Designing a minibinder against CoA pyrophosphatase

The starting design is a 66-residue minibinder that lays three helices and a tail against its target, CoA pyrophosphatase from Flaviflexus. All structures and binding outcomes here are computed, and none has been tested by experiment.

Target sequence: MSRFHDLVDRFGDLPIPLSRGARGGRASAVLMALTDEDDTRIVLTRRALTLRFHPGQVAFPGGSLDPGETVVEAALREAHEEVGIEPAKVRVLGELPDMSLAASESLITPILGIIGIDERPRVVDEGEVDSVFLPKLTTLADPEIRYTATIPGSPYEGPAFHLEEAFVWGFTAHLLDGLLKVGGWEQTWNQSKVIEVPGDYRRERSG

Starting design: MEDVEELLRRFGVPPENRERFRRAFERFYRQYSDFLDELRREDRHLYYLVVFLLFMAHGGYEFFFQ

The two are predicted to dock like this:
């Protein structure tokens, strides 16, 4: 991403049209924020351990739409509230299509955006976010940390990333897998290399 | 437009849709050729992301659903 600002300035606004509307029910959006640097990083959070749903799991910043919001507005607002990314400093590329949601989260719209290397995402809302980390896409692409995740007693299989600081699986891993493929970071990895999702990363809570 | 085969592989286009994809993508690419050619030269990763998003916005996502 080393020359994004120069390219955008030369070509003006990117000619990517507005997205599709929500599919009914409550809608959510997440921000997939990439850093504008040669060795591009992506912003991830670990959800607060006190949350009712998916406590301690890795996620992109995001949440439910407020009434009257677009998916872009919601993704930017939630990222600001959770990790301090300034909405005006995000260069939005567009939204990923619904096929990226085949993993059961059909009401979540992923928004792809670029942030400058001088942005400093951090925990802002301690009630929502336990920690923030920015892995390199080249680290995420490393075959040595790539696995097919399984859950005991379930037919579930999906991509997983076993990082030093976190275990990423489920919806978030599906989006990362797609991003690596379409963006040209993907390396060949052993999809028969299986790992069980660690208990700390698949908890469900009530309250 | 020498990278269509790379895009078919990278984007995961199902085999039965690949010929339709090639024709649609060539029409799409011609509309933005100056911009896309420059972007490809300057930043390959950004090129793939922008090409994917822009093509999907022009109806390209239909080639991925069975």

The binder's second helix lies along target Arg3, Leu7 and Phe11. Its third helix covers a largely nonpolar surface that includes target Pro15, Leu96, Val182 and Trp185. The first helix also reaches target Val182, and the tail rests on target Met99.

Each round mutates the template, meaning the best design so far. Residues belong to the binder unless marked as the target's.

Round 1. Q: How do Asp43→Phe, Tyr48→Ser and Leu54→Glu alter the way the binder recognises the target? A: Predicted recognition worsens sharply. In the template, Asp43 hydrogen-bonds to the backbone of target Met1, Tyr48 covers target Gly183 and Gly184, and Leu54 meets target Pro15 and Ile16. The variant cannot be placed reliably, perhaps because it loses a ring and brings charge to a nonpolar patch.

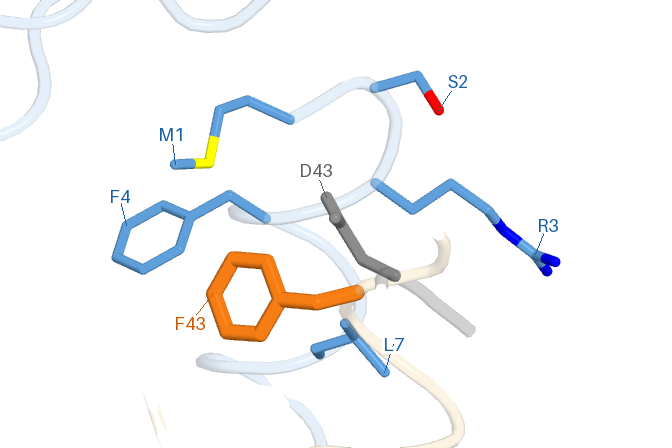
Asp43→Phe overlaid on the template's pose near target Met1, Arg3 and Phe4, with the old side chain gray, the new one orange and target residues blue. Here and below, any dashes link polar atoms that lie close in one sampled model; the text goes by what most predictions agree on, which may be fewer bonds.

Round 2. Q: Asp34→Glu, Phe52→Tyr and Ala57→Arg: keep or toss? A: Keep; predicted binding improves greatly, and this becomes the template. The longer Glu34 settles against target Phe11, which aspartate only grazed. Tyr52 retains target Leu96 and Val182 but leaves Pro97, while Arg57 stays on target Pro17. Phe64 moves from target Met99 to Leu96 and Pro97. No single mutation can claim the gain.

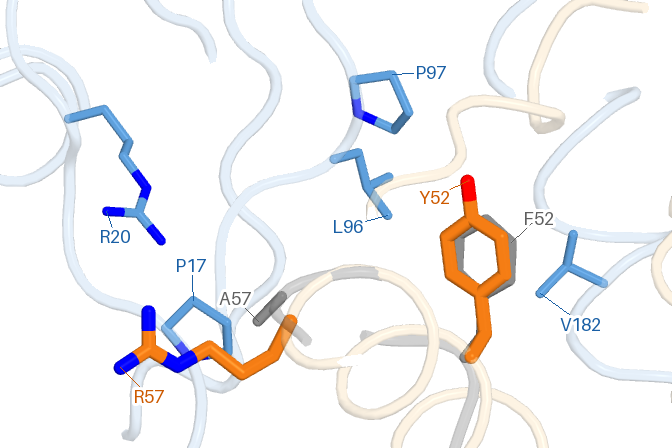
Phe52→Tyr and Ala57→Arg with target Pro17, Leu96, Pro97 and Val182.

Round 3. Q: Is the variant with Glu34→Asp, Tyr52→Phe, Arg57→Ala and Phe65→Tyr a gain or a loss for binding? A: Seemingly a large loss, as modelled. Position 34 lets go of target Phe11, and position 57 of target Pro17, while position 52 keeps its partners. Tyr65 leaves target Met99 and Leu175, a greasy pair that may suit a hydroxyl poorly.

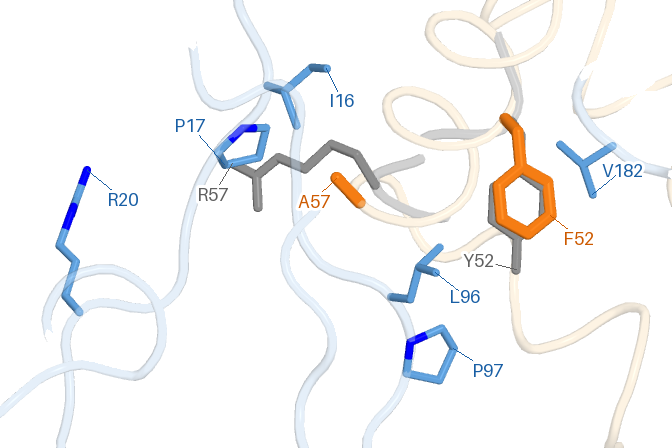
Tyr52→Phe and Arg57→Ala with target Pro17, Leu96 and Val182.

Round 4. Q: Phe11→Thr, Tyr32→His, Leu46→Met and Leu49→Phe make a better binder than the template: agree or disagree? A: Disagree; it is predicted to bind far worse. No dependable complex emerges. In the template, Leu49 nestles among target Leu179, Val182, Gly183 and Trp185, where a ring may not fit. The other mutations also put nonpolar contacts at risk, at target Val182, Pro15 and Phe4.

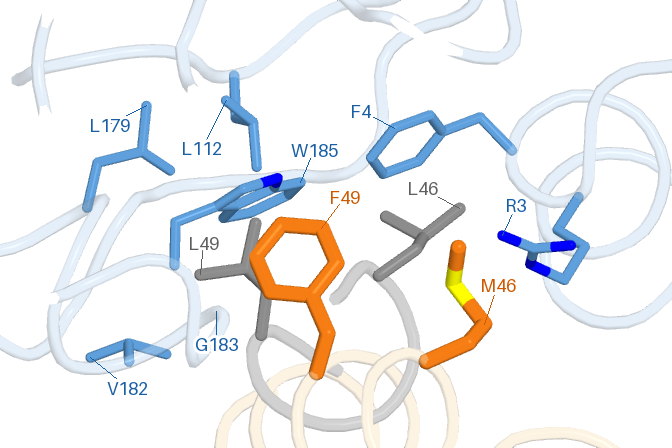
Leu49→Phe and Leu46→Met with target Phe4, Leu179, Val182 and Trp185.

Round 5. Q: How do Tyr32→Ile, Glu38→Trp, Tyr48→Ile and Met56→Val affect recognition? A: Computed recognition becomes much worse. The binder's position is uncertain, so only the old contacts offer clues. Tryptophan cannot reproduce Glu38's salt bridge to target Arg10, and branched isoleucine probably covers target Gly183 and Gly184 less well than a flat ring.

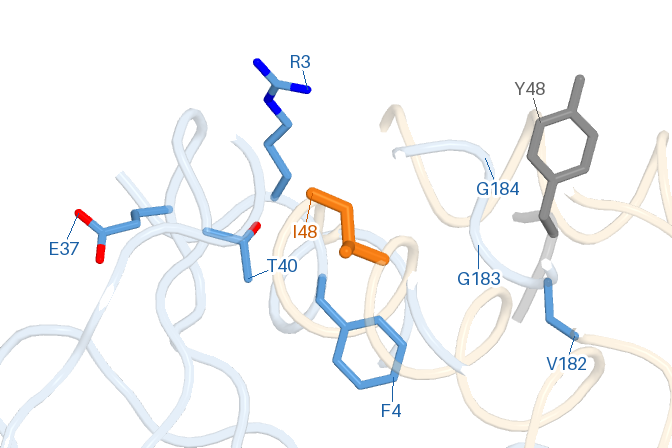
Tyr48→Ile overlaid on the template's pose near target Val182, Gly183 and Gly184.

Round 6. Q: Phe35→Val, Val50→Tyr, Leu54→Tyr and Met56→Phe: keep or toss? A: Toss; predicted binding worsens. Tyr50 adds a hydrogen bond to the backbone of target Pro15, and Phe56 adds target Leu96. However, the smaller Val35 no longer reaches target Leu7, and Leu49 slips off target Leu179 and Val182. Those losses may outweigh the additions.

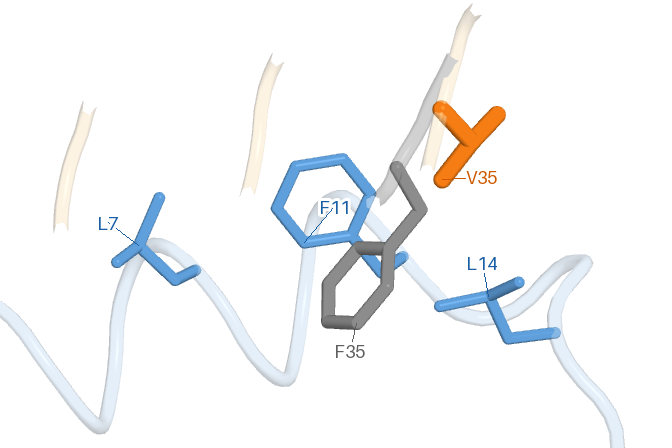
Phe35→Val with target Leu7, Phe11 and Leu14.

Round 7. Q: Would you call Leu46→Ile, Leu54→Arg and His58→Asn a gain or a loss? A: A loss, by prediction. Ile46 keeps target Phe4, Arg54 trades contact with target Pro15 for backbone hydrogen bonds to target Phe11 and Leu93, and Asn58 gains target Pro17. Meanwhile Glu34, Leu53 and Met56 lose contacts. This mixed picture does not clearly explain the result.

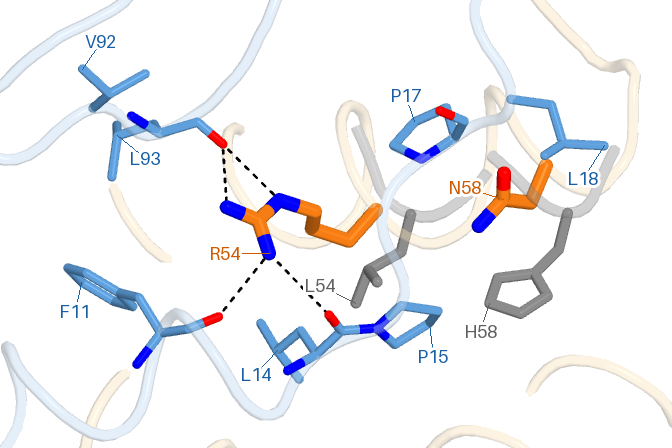
Leu54→Arg and His58→Asn with target Phe11, Pro15, Pro17 and Leu93.

Round 8. Q: Phe35→Met, Glu42→Ile and Leu49→Ala improve on the template: agree or disagree? A: Disagree; modelled binding is far worse. The variant finds no convincing seat on the target. Alanine is probably too short to fill Leu49's place beside target Leu179 and Trp185, and methionine lacks the ring that Phe35 sets against target Leu7, Phe11 and Leu14.

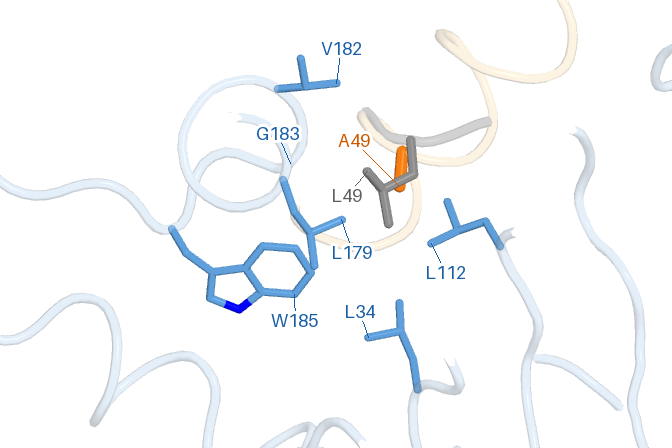
Leu49→Ala overlaid on the template's pose near target Leu179, Val182 and Trp185.

Round 9. Q: What do Phe35→Trp, Glu38→Asp, Leu39→Phe and His45→Phe do to recognition? A: It is predicted to worsen greatly. No trustworthy arrangement is found. Phenylalanine cannot donate His45's hydrogen bond to the backbone of target Gly183. Larger residues at 35 and 39 may also crowd target Leu7, while the shorter Asp38 may struggle to reach target Arg10.

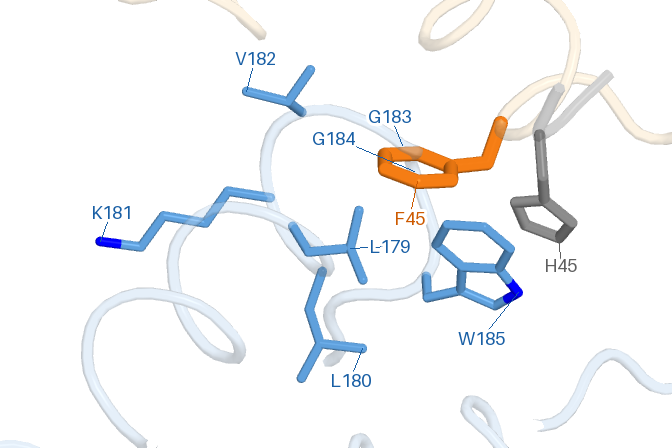
His45→Phe overlaid on the template's pose near target Gly183, Gly184 and Trp185.

Round 10. Q: Gln31→Glu, Leu46→Ile, Met56→Ser and Tyr61→Arg: keep or toss? A: Either; predicted binding is about the same, and the template stays. Ile46 holds target Phe4 and adds Ile114, while Ser56 gives up target Pro97. Positions 31 and 61 have little contact before or after, which may explain their tolerance.

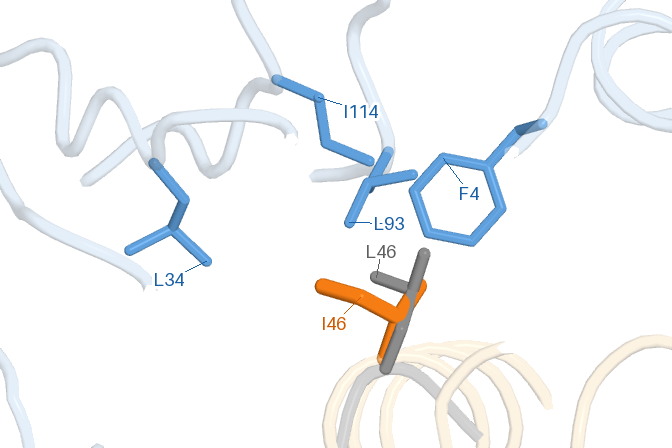
Leu46→Ile with target Phe4 and Ile114.

Round 11. Q: In your view, are Tyr52→Phe, Arg57→Ala and Phe65→Tyr a gain or a loss? A: Seemingly a large loss in computed binding. Phe52 and Ala57 still touch the target, but Tyr65 again abandons target Met99 and Leu175. Retaining Glu34 therefore does not rescue the round 3 variant, although the effects of these three mutations remain entangled.

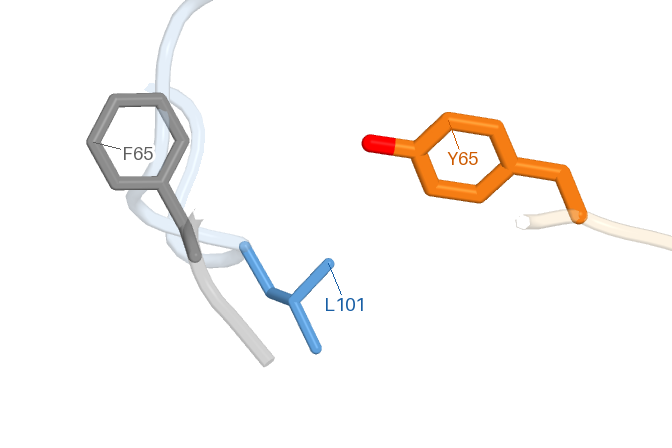
Phe65→Tyr near target Leu101, with the template overlaid on the variant's pose.

Round 12. Q: Phe35→Trp, Tyr48→Arg and Phe65→His give a better binder: agree or disagree? A: Disagree; it is expected to bind far worse. Trp35 exchanges target Leu14 for Arg10, Arg48 stays over target Gly183 and Gly184, and His65 loses target Met99 and Leu175. The binder shifts, possibly to accommodate the larger ring at 35.

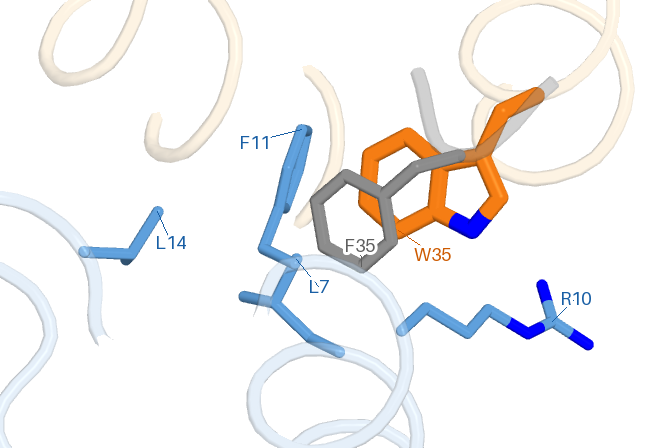
Phe35→Trp with target Leu7, Arg10, Phe11 and Leu14.

Round 13. Q: How do Phe11→Met, Tyr48→Arg and Tyr52→Val change recognition? A: Modelled recognition falls steeply. Arg48 gains a hydrogen bond to the backbone of target Val182, but positions 11 and 52 both lose their hold on that valine. Phe64 also leaves target Leu96 and Pro97. The new bond apparently cannot replace the aromatic packing.

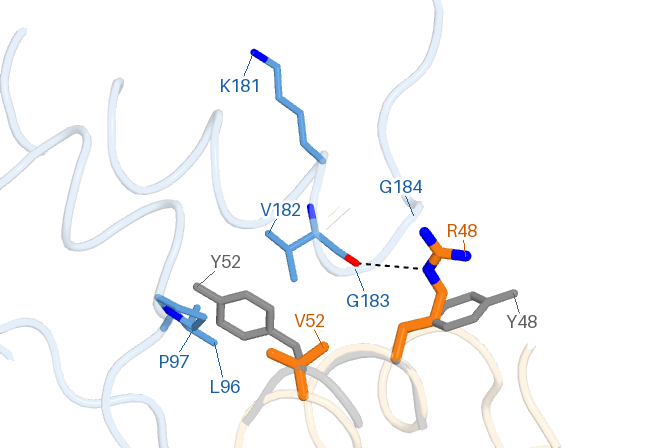
Tyr48→Arg and Tyr52→Val with target Leu96, Pro97, Val182 and Gly183.

Round 14. Q: Arg10→Leu, Asp43→Asn, Leu54→Arg and Phe55→Leu: keep or toss? A: Keep; predicted binding improves, and this becomes the template. Leu10 retains target Gly184 and adds Val182, a natural nonpolar partner. Position 54 switches from resting on target Pro15 to hydrogen-bonding with its backbone, while Asn43 and Leu55 make little or no contact. Elsewhere, His45 gains a hydrogen bond to target Trp185, and Arg57 to the backbone of target Glu95. Arg54 also appears in round 7, so it does not guarantee a gain.

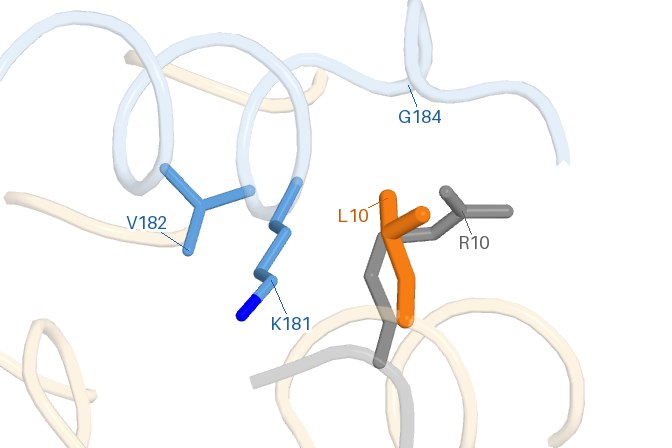
Arg10→Leu with target Lys181, Val182 and Gly184.

Round 15. Q: Do Leu39→Ile, Leu46→Phe, Val50→Glu and Arg57→His amount to a gain or a loss? A: Seemingly a large predicted loss. The binder sits differently: positions 39 and 46 leave target Phe4, position 50 moves from target Ile16 to Pro97, and position 57 loses its bond to target Glu95. Bulk at 46 and charge at 50 may disfavor the earlier fit.

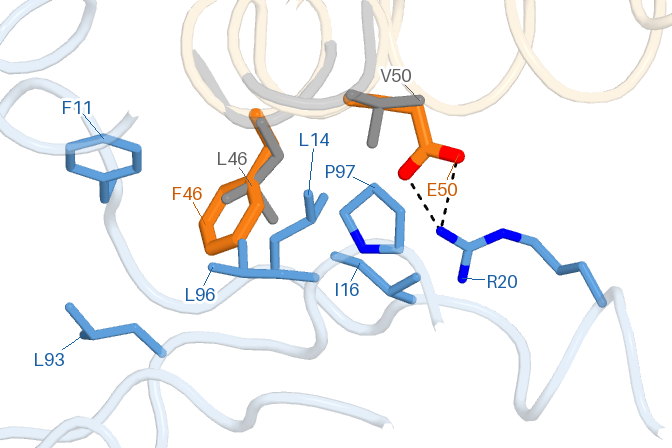
Leu46→Phe and Val50→Glu near target Phe11, Leu93 and Pro97, with the template overlaid on the variant's pose.

Round 16. Q: Leu46→Asn, Val50→Ala and Arg54→Glu beat the template: agree or disagree? A: Disagree; computed binding is far worse. The variant has no reliable placement. Polar asparagine likely suits target Phe4 and Ile114 poorly, alanine offers target Ile16 less surface, and glutamate cannot donate arginine's hydrogen bond to target Pro15.

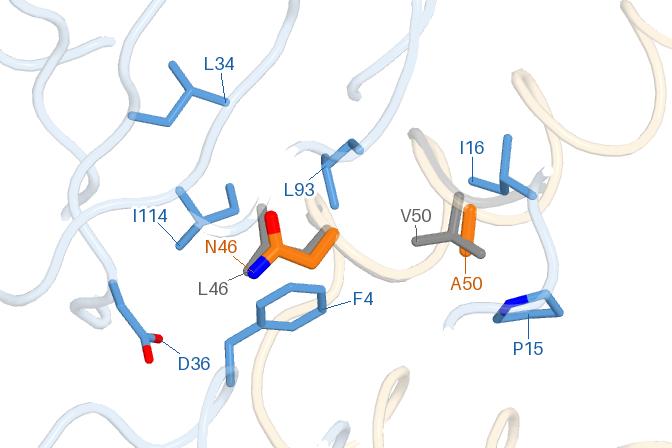
Leu46→Asn and Val50→Ala overlaid on the template's pose near target Phe4, Ile16 and Ile114.

The best design comes from round 14 and carries Arg10→Leu, Asp34→Glu, Asp43→Asn, Phe52→Tyr, Leu54→Arg, Phe55→Leu and Ala57→Arg. Its interface is modelled with confidence, and it is predicted to bind far better than the start.

Final design: MEDVEELLRLFGVPPENRERFRRAFERFYRQYSEFLDELRRENRHLYYLVVYLRLMRHGGYEFFFQ

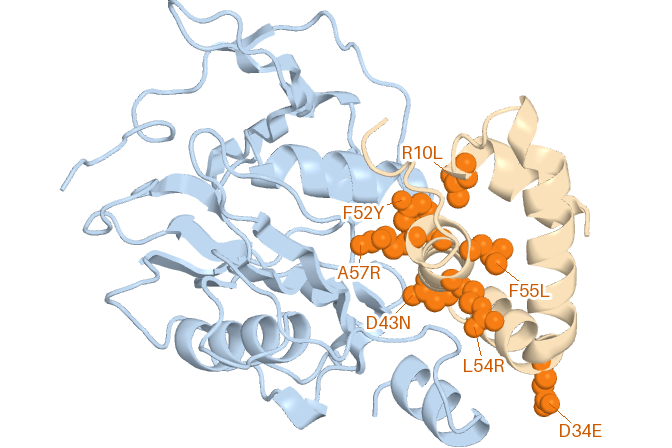
The final complex, with the target pale blue, the binder pale orange and side chains that differ from the start as orange spheres.

What does this target want? Because the mutations come in groups, the preferences at each position are inferences. The predictions favor a nonpolar centre of moderate bulk: leucine or isoleucine at 46 against target Phe4, Leu49 beside target Leu179 and Trp185, and Val50 and Leu53 on target Ile16. Around it they favor rings, with Phe35 on target Leu7 and Phe11, Tyr48 over target Gly183 and Gly184, binder Phe11 and Tyr52 on target Val182, and Phe64 and Phe65 near target Leu175.

Polar contacts complete the favored interface. Glu38 and Glu42 pair with target Arg10 and Arg3, while His45, Arg54 and Arg57 hydrogen-bond to the target's backbone. The predictions disfavor variants that resize 35 or 49, put glutamate at 50 or 54, remove the ring at 48, or make 65 more polar.